# Fitting a minibinder to a MarR family regulator

The surface in question belongs to a MarR family transcriptional regulator from Alphaproteobacteria. It runs along one helix and across to a neighbouring helix and nearby loops, mixing hydrophobic side chains with polar and charged ones. A 63-residue, three-helix minibinder covers it.

Target: MGKTAIIDASKEPIDLGAGPAELNRCTAAAVRRAARRVTQVYDEALKPLGLTLPQYSVLANLLLIDGASVTELAAQLVVDRTTLTRNLGPLSRSGWVRLEPGADGRSRAVRLTDTGRLILASAVPAWQGAEVRIRAMLGETLAGDLRAASDQTVAALDREG

Starting binder: QDYFSEDNLSREEIKEIVRKFLLQSGNEHVRKKAKLILSDPEVLRQFARAYKRIFFGIDSDEF

The predicted pose of the binder on its target:
């Protein structure tokens, strides 16, 4: 700490060497910075195909839950519905996914088209190349720990909610 | 031919899928990828492996 530290909160300004970096060190900020940097590697690999990582993720997850509602797909991707809807628009206009009335008529089901499967097949090698690069850049141990900690974080927060 | 229901496609049949469904896309990026798949045997192999995984759940790069 490069400044005088003794503080009576009722009388002193907060000035204990808490620079901008210190004020931005909460758990959420750390996760967001890491996510942004990691995602950039995948987005760069997918850019020649005209896809972002979120769009790729929608296609890939539909292999698991084809016909899911928008709500179910958003939960699977751990994103809000607005973000998912924004990513679904371009995919639907390209004919790679299809939005259909759900069984109850209230929610929409999302389906992966055959053309969407072909686009995913053309993108998988680029996505795999990004995965290889991320593992090489971080090393296998850090990459594995990051995935495990991220999964554990989501699971712990879902239990508390 | 119904390529989407067959899991024993030859190299030429995979190329025909690319020509018919990707090379003719209105999307410039898709067309460029299709040309690369058709021109580079390793890229074709990678595509075929992904295709089999996605359509049939098979992890194979053999034709």
């Amino acid at each position: 700490m490069g400044k005088t530290a003794i503080i009576d909160a009722s009388k002193e300004p907060i000035d204990l060497g808490a620079g901008p970096a210190e004020l931005n060190r909460c758990t959420a900020a750390a996760v967001r910075r890491a996510a942004r940097r990691v995602t950039q590697v995948y987005d760069e690999a997918l850019k020649p195909l005209g896809l972002t990582l979120p769009q790729y993720s929608v296609l890939a997850n539909l292999l698991l839950i084809d016909g899911a509602s928008v709500t179910e797909l958003a939960a699977q991707l751990v994103v809000d519905r607005t973000t998912l809807t924004r990513n679904l628009g371009p995919l639907s206009r390209s004919g790679w996914v299809r939005l259909e009335p759900g069984a109850d008529g209230r929610s929409r089901a999302v389906r992966l088209t055959d053309t969407g499967r072909l686009i995913l097949a053309s993108a998988v090698p680029a996505w795999q190349g990004a995965e290889v690069r991320i593992r090489a850049m971080l090393g296998e141990t850090l990459a594995g720990d990051l995935r495990a900690a991220s999964d554990q974080t989501v699971a712990a927060l879902d239990r508390e909610g | 031919q119904d390529y989407f229901s067959e899991d024993n496609l030859s190299r030429e049949e995979i190329k025909e899928i690319v020509r018919k469904f990707l090379l003719q896309s209105g999307n410039e990026h898709v067309r460029k990828k299709a040309k690369l798949i058709l021109s580079d045997p390793e890229v074709l192999r990678q595509f075929a492996r992904a295709y089999k995984r996605i359509f049939f759940g098979i992890d194979s790069d053999e034709f």

All structures here are computed, and the effect of each sequence change is inferred from those predictions, not measured. Each variant is built on the best design so far, the incumbent, and compared with it. Replacements are always in the binder.

## 1. I17N, H29Y, F47M

I17 touches target L118, and F47 meets target A121 and S122. H29 lies against target P48, L49 and G50, hydrogen-bonding to the P48 backbone. Do these replacements raise binding?

Prediction: They don't; they lower it sharply. No reliable pose emerges. Three contacts change together, so none can be singled out.

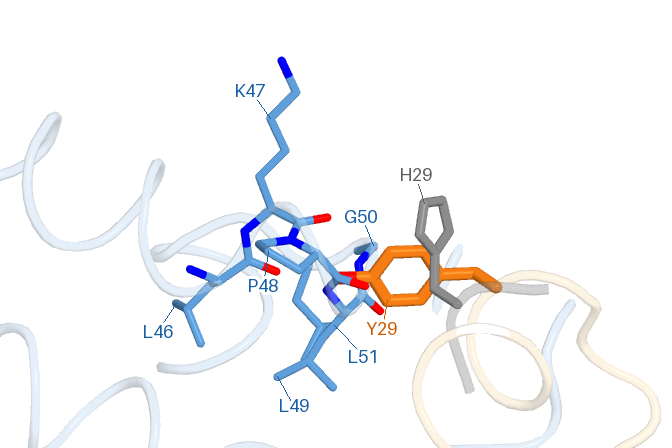
H29Y overlaid on the earlier pose near target P48, L49 and G50, with the old side chain gray, the new one orange and target residues blue. Each close-up shows one of several predicted models, with close polar atoms joined by dashes; the text follows the consensus of the predictions, so the two can differ.

## 2. F21I, A50I, I54R

F21 touches target L118, and A50 meets target A121 and V124. I54 rests on target L63, R117, L120 and A121, with a backbone hydrogen bond to R117. Does binding go up, down or stay flat?

Prediction: Far down. The model cannot place the binder confidently. Arginine may suit this largely hydrophobic patch poorly, and I50 may crowd the target helix.

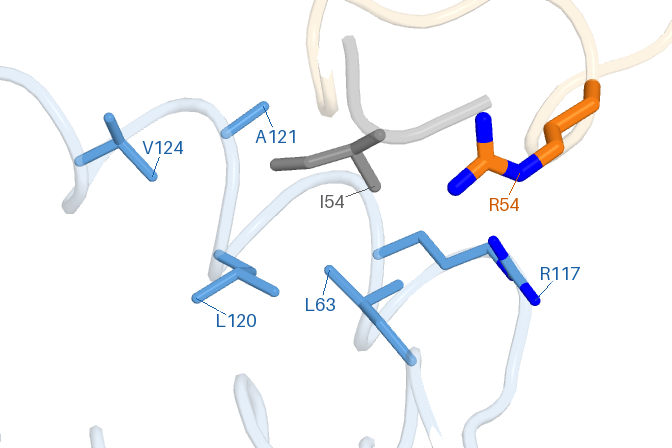
I54R overlaid on the earlier pose near target L63, R117 and L120.

## 3. E6K

E6 sits in a loop without steady target contact. Does reversing its charge lose or gain affinity?

Prediction: It gains affinity, and the variant becomes the incumbent. K6 has no steady contact either, so the contacts don't explain the gain.

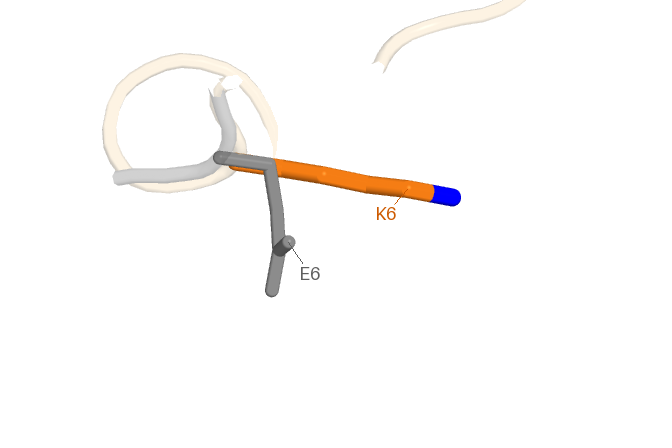
E6K, with no target residue close enough to draw.

## 4. F4Q, Q46N, F47Y, Y51H

F4 touches target D114 and L118. In helix 3, Q46 meets target P125, F47 target A121 and S122, and Y51 target L118. Would these replacements strengthen the grip?

Prediction: No, they weaken it greatly, leaving no dependable pose. Three aromatic positions become more polar, plausibly stripping hydrophobic cover from the target helix.

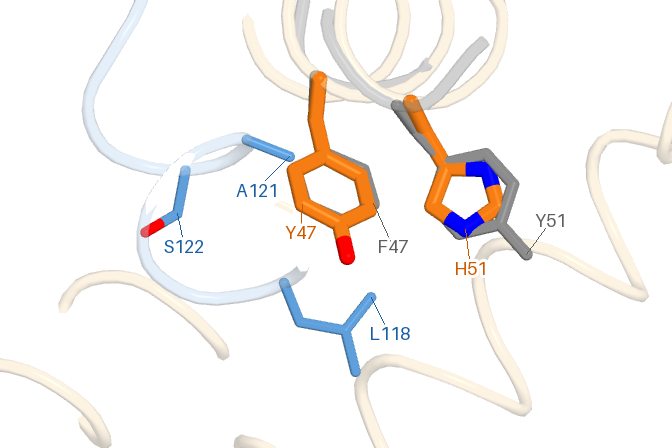
F47Y and Y51H overlaid on the earlier pose near target L118, A121 and S122.

## 5. F4M, I17V, N27H

F4 and I17 share target L118, F4 also reaches target D114, and N27 grazes target W96. Keep, cut or indifferent?

Prediction: Cut; binding worsens. M4 and V17 retain their partners, while H27 rests on target W96 and S94 and hydrogen-bonds to S94. A looser fit around target L118 may outweigh that new bond.

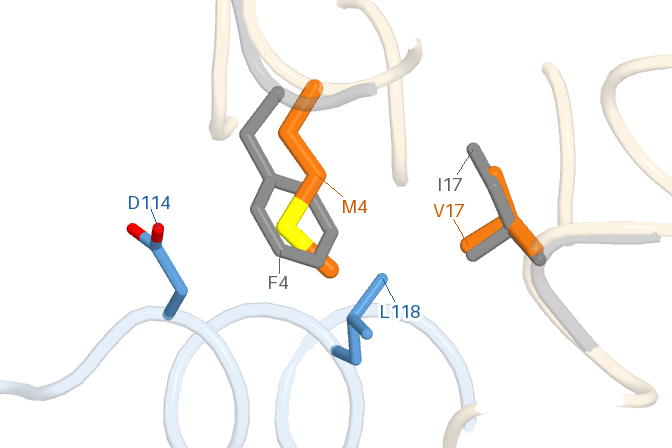
F4M and I17V beside target D114 and L118.

## 6. I17W

I17, in helix 1, leans on target L118. Does tryptophan here raise binding?

Prediction: It doesn't; binding falls steeply. This replacement alone leaves the pose uncertain. Tryptophan is hydrophobic too, so its bulk is the likely problem.

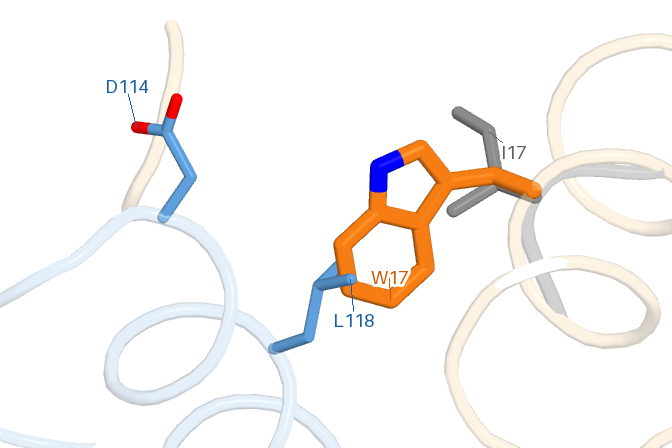
I17W overlaid on the earlier pose near target D114 and L118.

## 7. Q24N

Q24 is a loop residue with no lasting target contact. Up, down or flat?

Prediction: Flat, so the incumbent stays. N24 is a shorter amide that also makes no steady contact, and probably changes little.

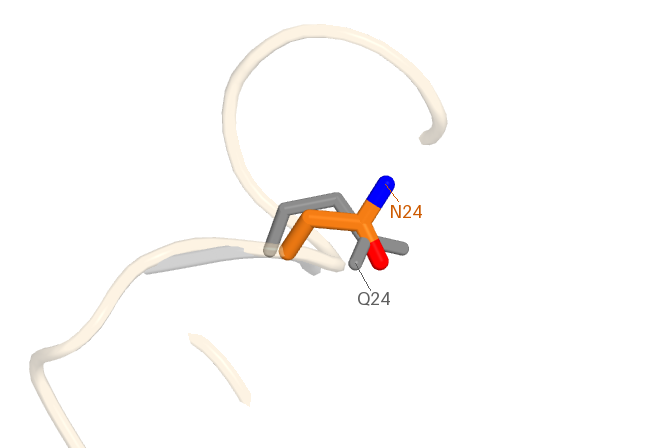
Q24N, with no target residue within drawing range.

## 8. K20E, Q24N, A50S

K20 and Q24 lack steady target contacts, while A50 touches target A121 and V124. Is affinity lost or gained?

Prediction: It is lost. S50 keeps both partners and the other two gain none, so the contacts offer no explanation. Q24N is neutral alone, which suggests K20E, A50S or the combination.

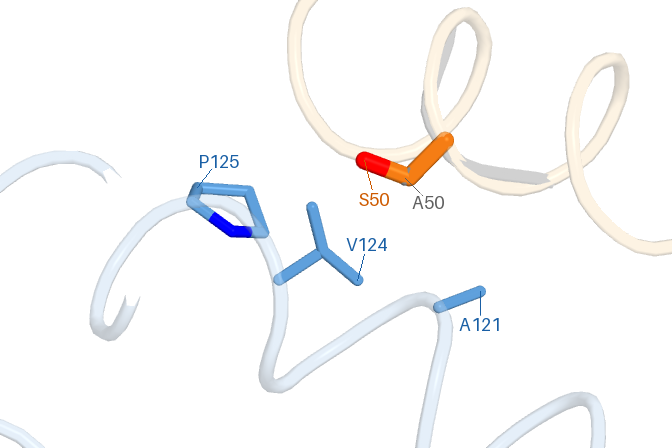
A50S beside target A121, V124 and P125.

## 9. F4W, L22E, F55A

F4 touches target D114 and L118, and F55 target R117 and L118. L22 brushes target L118, I119 and S122. Would this set tighten the grip?

Prediction: No, it loosens it drastically, and no convincing pose remains. Added bulk, a charge near hydrophobic residues and a lost ring could each disturb the packing around target L118.

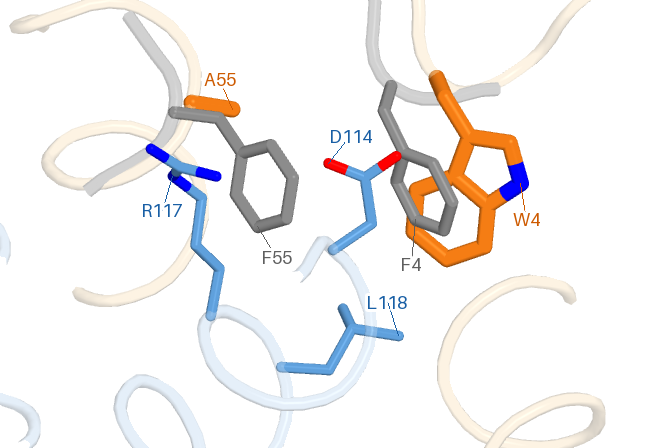
F4W and F55A overlaid on the earlier pose near target D114, R117 and L118.

## 10. L22Q, N27Q, F47W, Y51Q

L22 skims target L118, I119 and S122, and N27 skims target W96. F47 covers target A121 and S122, and Y51 meets target L118. What's the call: keep, cut or indifferent?

Prediction: Cut; binding is much worse. The binder's placement becomes unreliable. W47 may be too large, and Q22 and Q51 too polar for target L118.

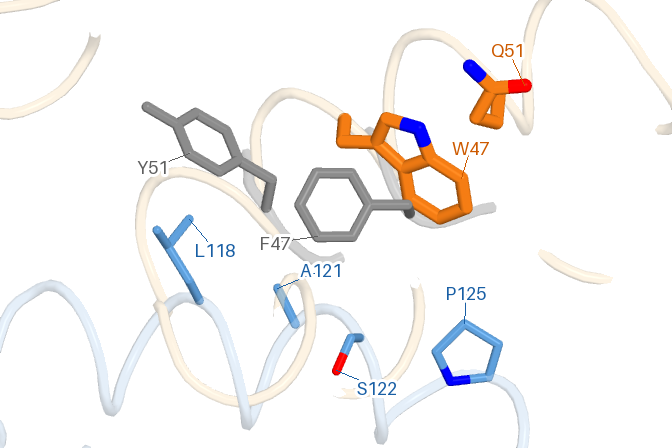
F47W and Y51Q overlaid on the earlier pose near target L118, A121 and S122.

## 11. E13S, L44F, A50S

E13 and L44 have no steady target partners; A50 faces target A121 and V124. Does this trio raise binding?

Prediction: It does, and all three carry forward. S50 keeps both contacts, while S13 and F44 make no steady ones, leaving the gain unexplained. A50S also appears in the weaker variant 8, so serine seems to fit here without necessarily helping.

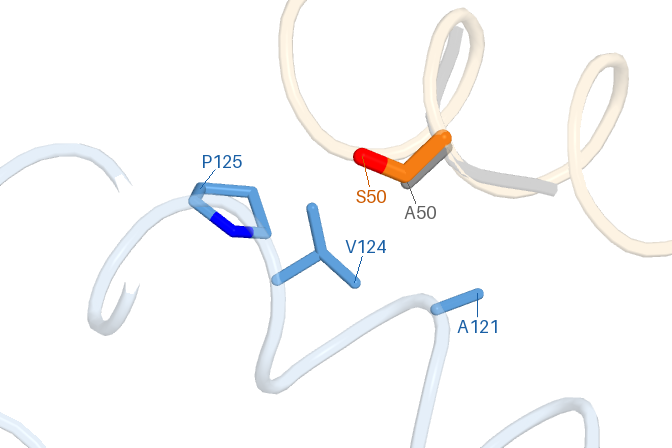
A50S with target A121, V124 and P125.

## 12. Q46V, F47D, Y51M, I54W

Along helix 3, Q46 touches target P125, F47 target A121 and S122, and Y51 target L118. I54 sits against target L63, R117, L120 and A121. Up, down or flat?

Prediction: Down by a lot, with no trustworthy pose. Burying D47's charge would be costly and W54 may not fit, though neither is tested alone.

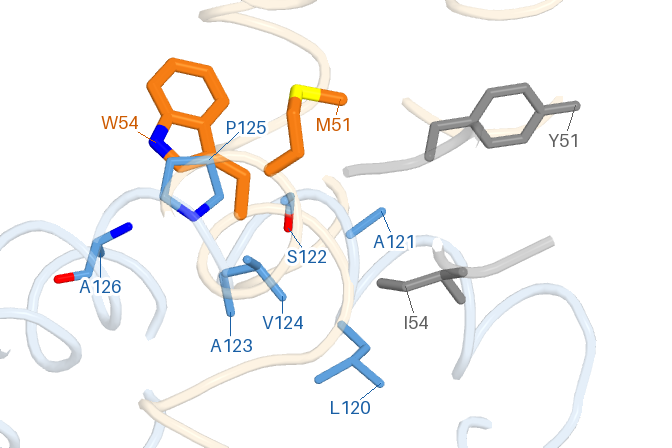
I54W and Y51M overlaid on the earlier pose near target L120, A121 and V124.

## 13. D7E

D7, in a loop, holds no steady contact with the target. Does lengthening it lose or gain affinity?

Prediction: Neither, and the incumbent stands. E7 keeps the charge and finds no regular partner, which fits an unchanged interface.

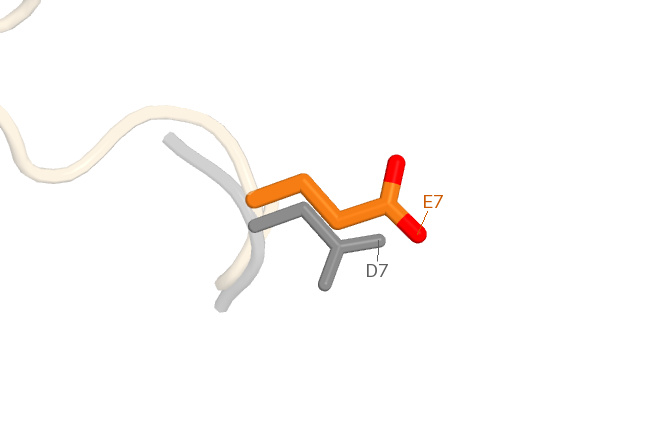
D7E, with no target residue near enough to show.

## 14. D7E, K20E, K33I, L36A

Of these four, only K33 steadily touches the target, at L49 and S122. Would the replacements strengthen the grip?

Prediction: Yes, and all four join the incumbent. I33 keeps the same partners, and the others still have none. An uncharged, branched side chain may suit target L49 better than lysine does, but no variant isolates that effect. K20E, also in variant 8, is tolerated in this company.

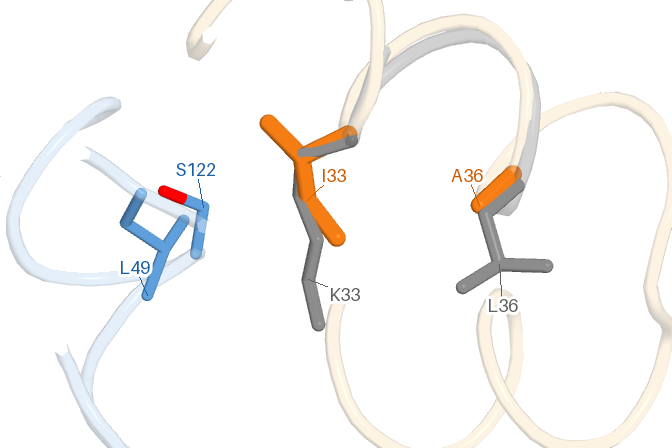
K33I and L36A with target L49 and S122.

## 15. R11E, Y51F, S60T

Y51 rests on target L118, while R11 and S60 have no consistent target contacts. Keep, cut or indifferent?

Prediction: Cut; binding worsens. F51 still touches target L118, and E11 and T60 add no steady contacts. The missing hydroxyl or the charge reversal might matter, but the contacts can't say.

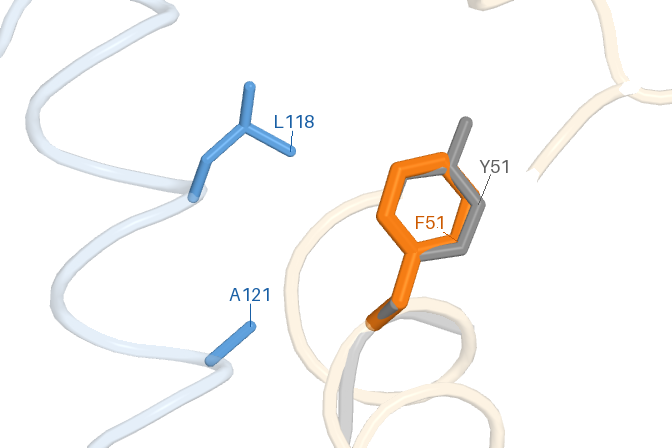
Y51F beside target L118 and A121.

## 16. I17Q, F47Y, Y51F, R53F

I17 and Y51 touch target L118, F47 meets target A121 and S122, and R53 just reaches target Q128. Do these replacements raise binding?

Prediction: They don't; they lower it greatly. The pose shifts, leaving Q17, F51 and F53 without steady contacts and Y47 with only target A121. Even the unchanged F4 leaves target D114 and L118. Polar Q17 may help unravel the cluster around L118, since F51 keeps that contact in variant 15.

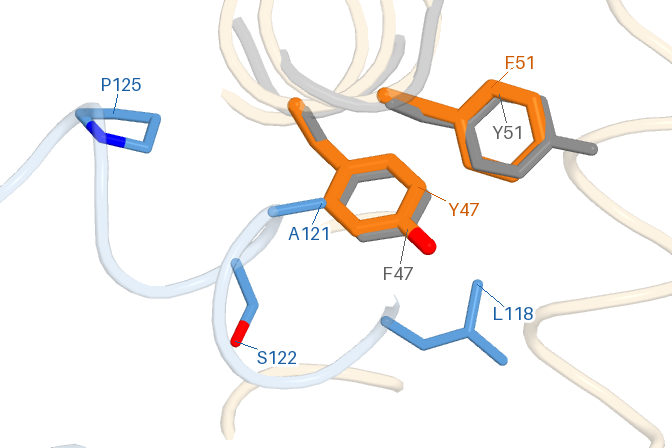
F47Y and Y51F with target L118, A121 and S122.

## What this target wants

The best design is variant 14, carrying E6K, D7E, E13S, K20E, K33I, L36A, L44F and A50S. It is predicted to bind far better than the start, with a confidently modelled interface.

Final binder: QDYFSKENLSRESIKEIVREFLLQSGNEHVRKIAKAILSDPEVFRQFARSYKRIFFGIDSDEF

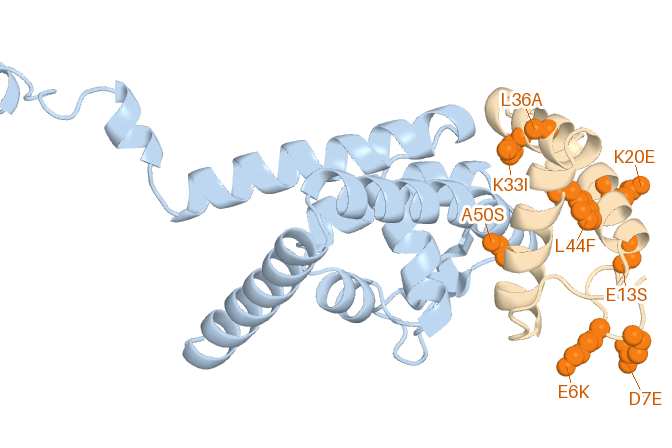
The final complex, with the target pale blue, the binder pale orange and side chains that differ from the start as orange spheres.

The predictions favor a hydrophobic and aromatic collar around target L118, made of binder F4, I17, F21, Y51 and F55. Position 17 appears to need a mid-sized hydrophobic side chain. Along the same target helix, they favor keeping F47 over target A121 and S122, I54 against target L63, R117, L120 and A121, and Q46 on target P125. Position 50 accommodates a small residue, alanine or serine.

From helix 2, the favored design has H29 hydrogen-bonding to the target P48 backbone, V30 on target W96 and I119, and I33 on target L49 and S122. V30 is never varied, so its role rests on the structure alone.

The predictions disfavor tryptophan at 17 and, on the evidence of combined replacements, extra bulk, new charges or lost rings among the hydrophobic contacts. They favor preserving that core and exploring beyond it, since every improved variant includes replacements with no steady target contact.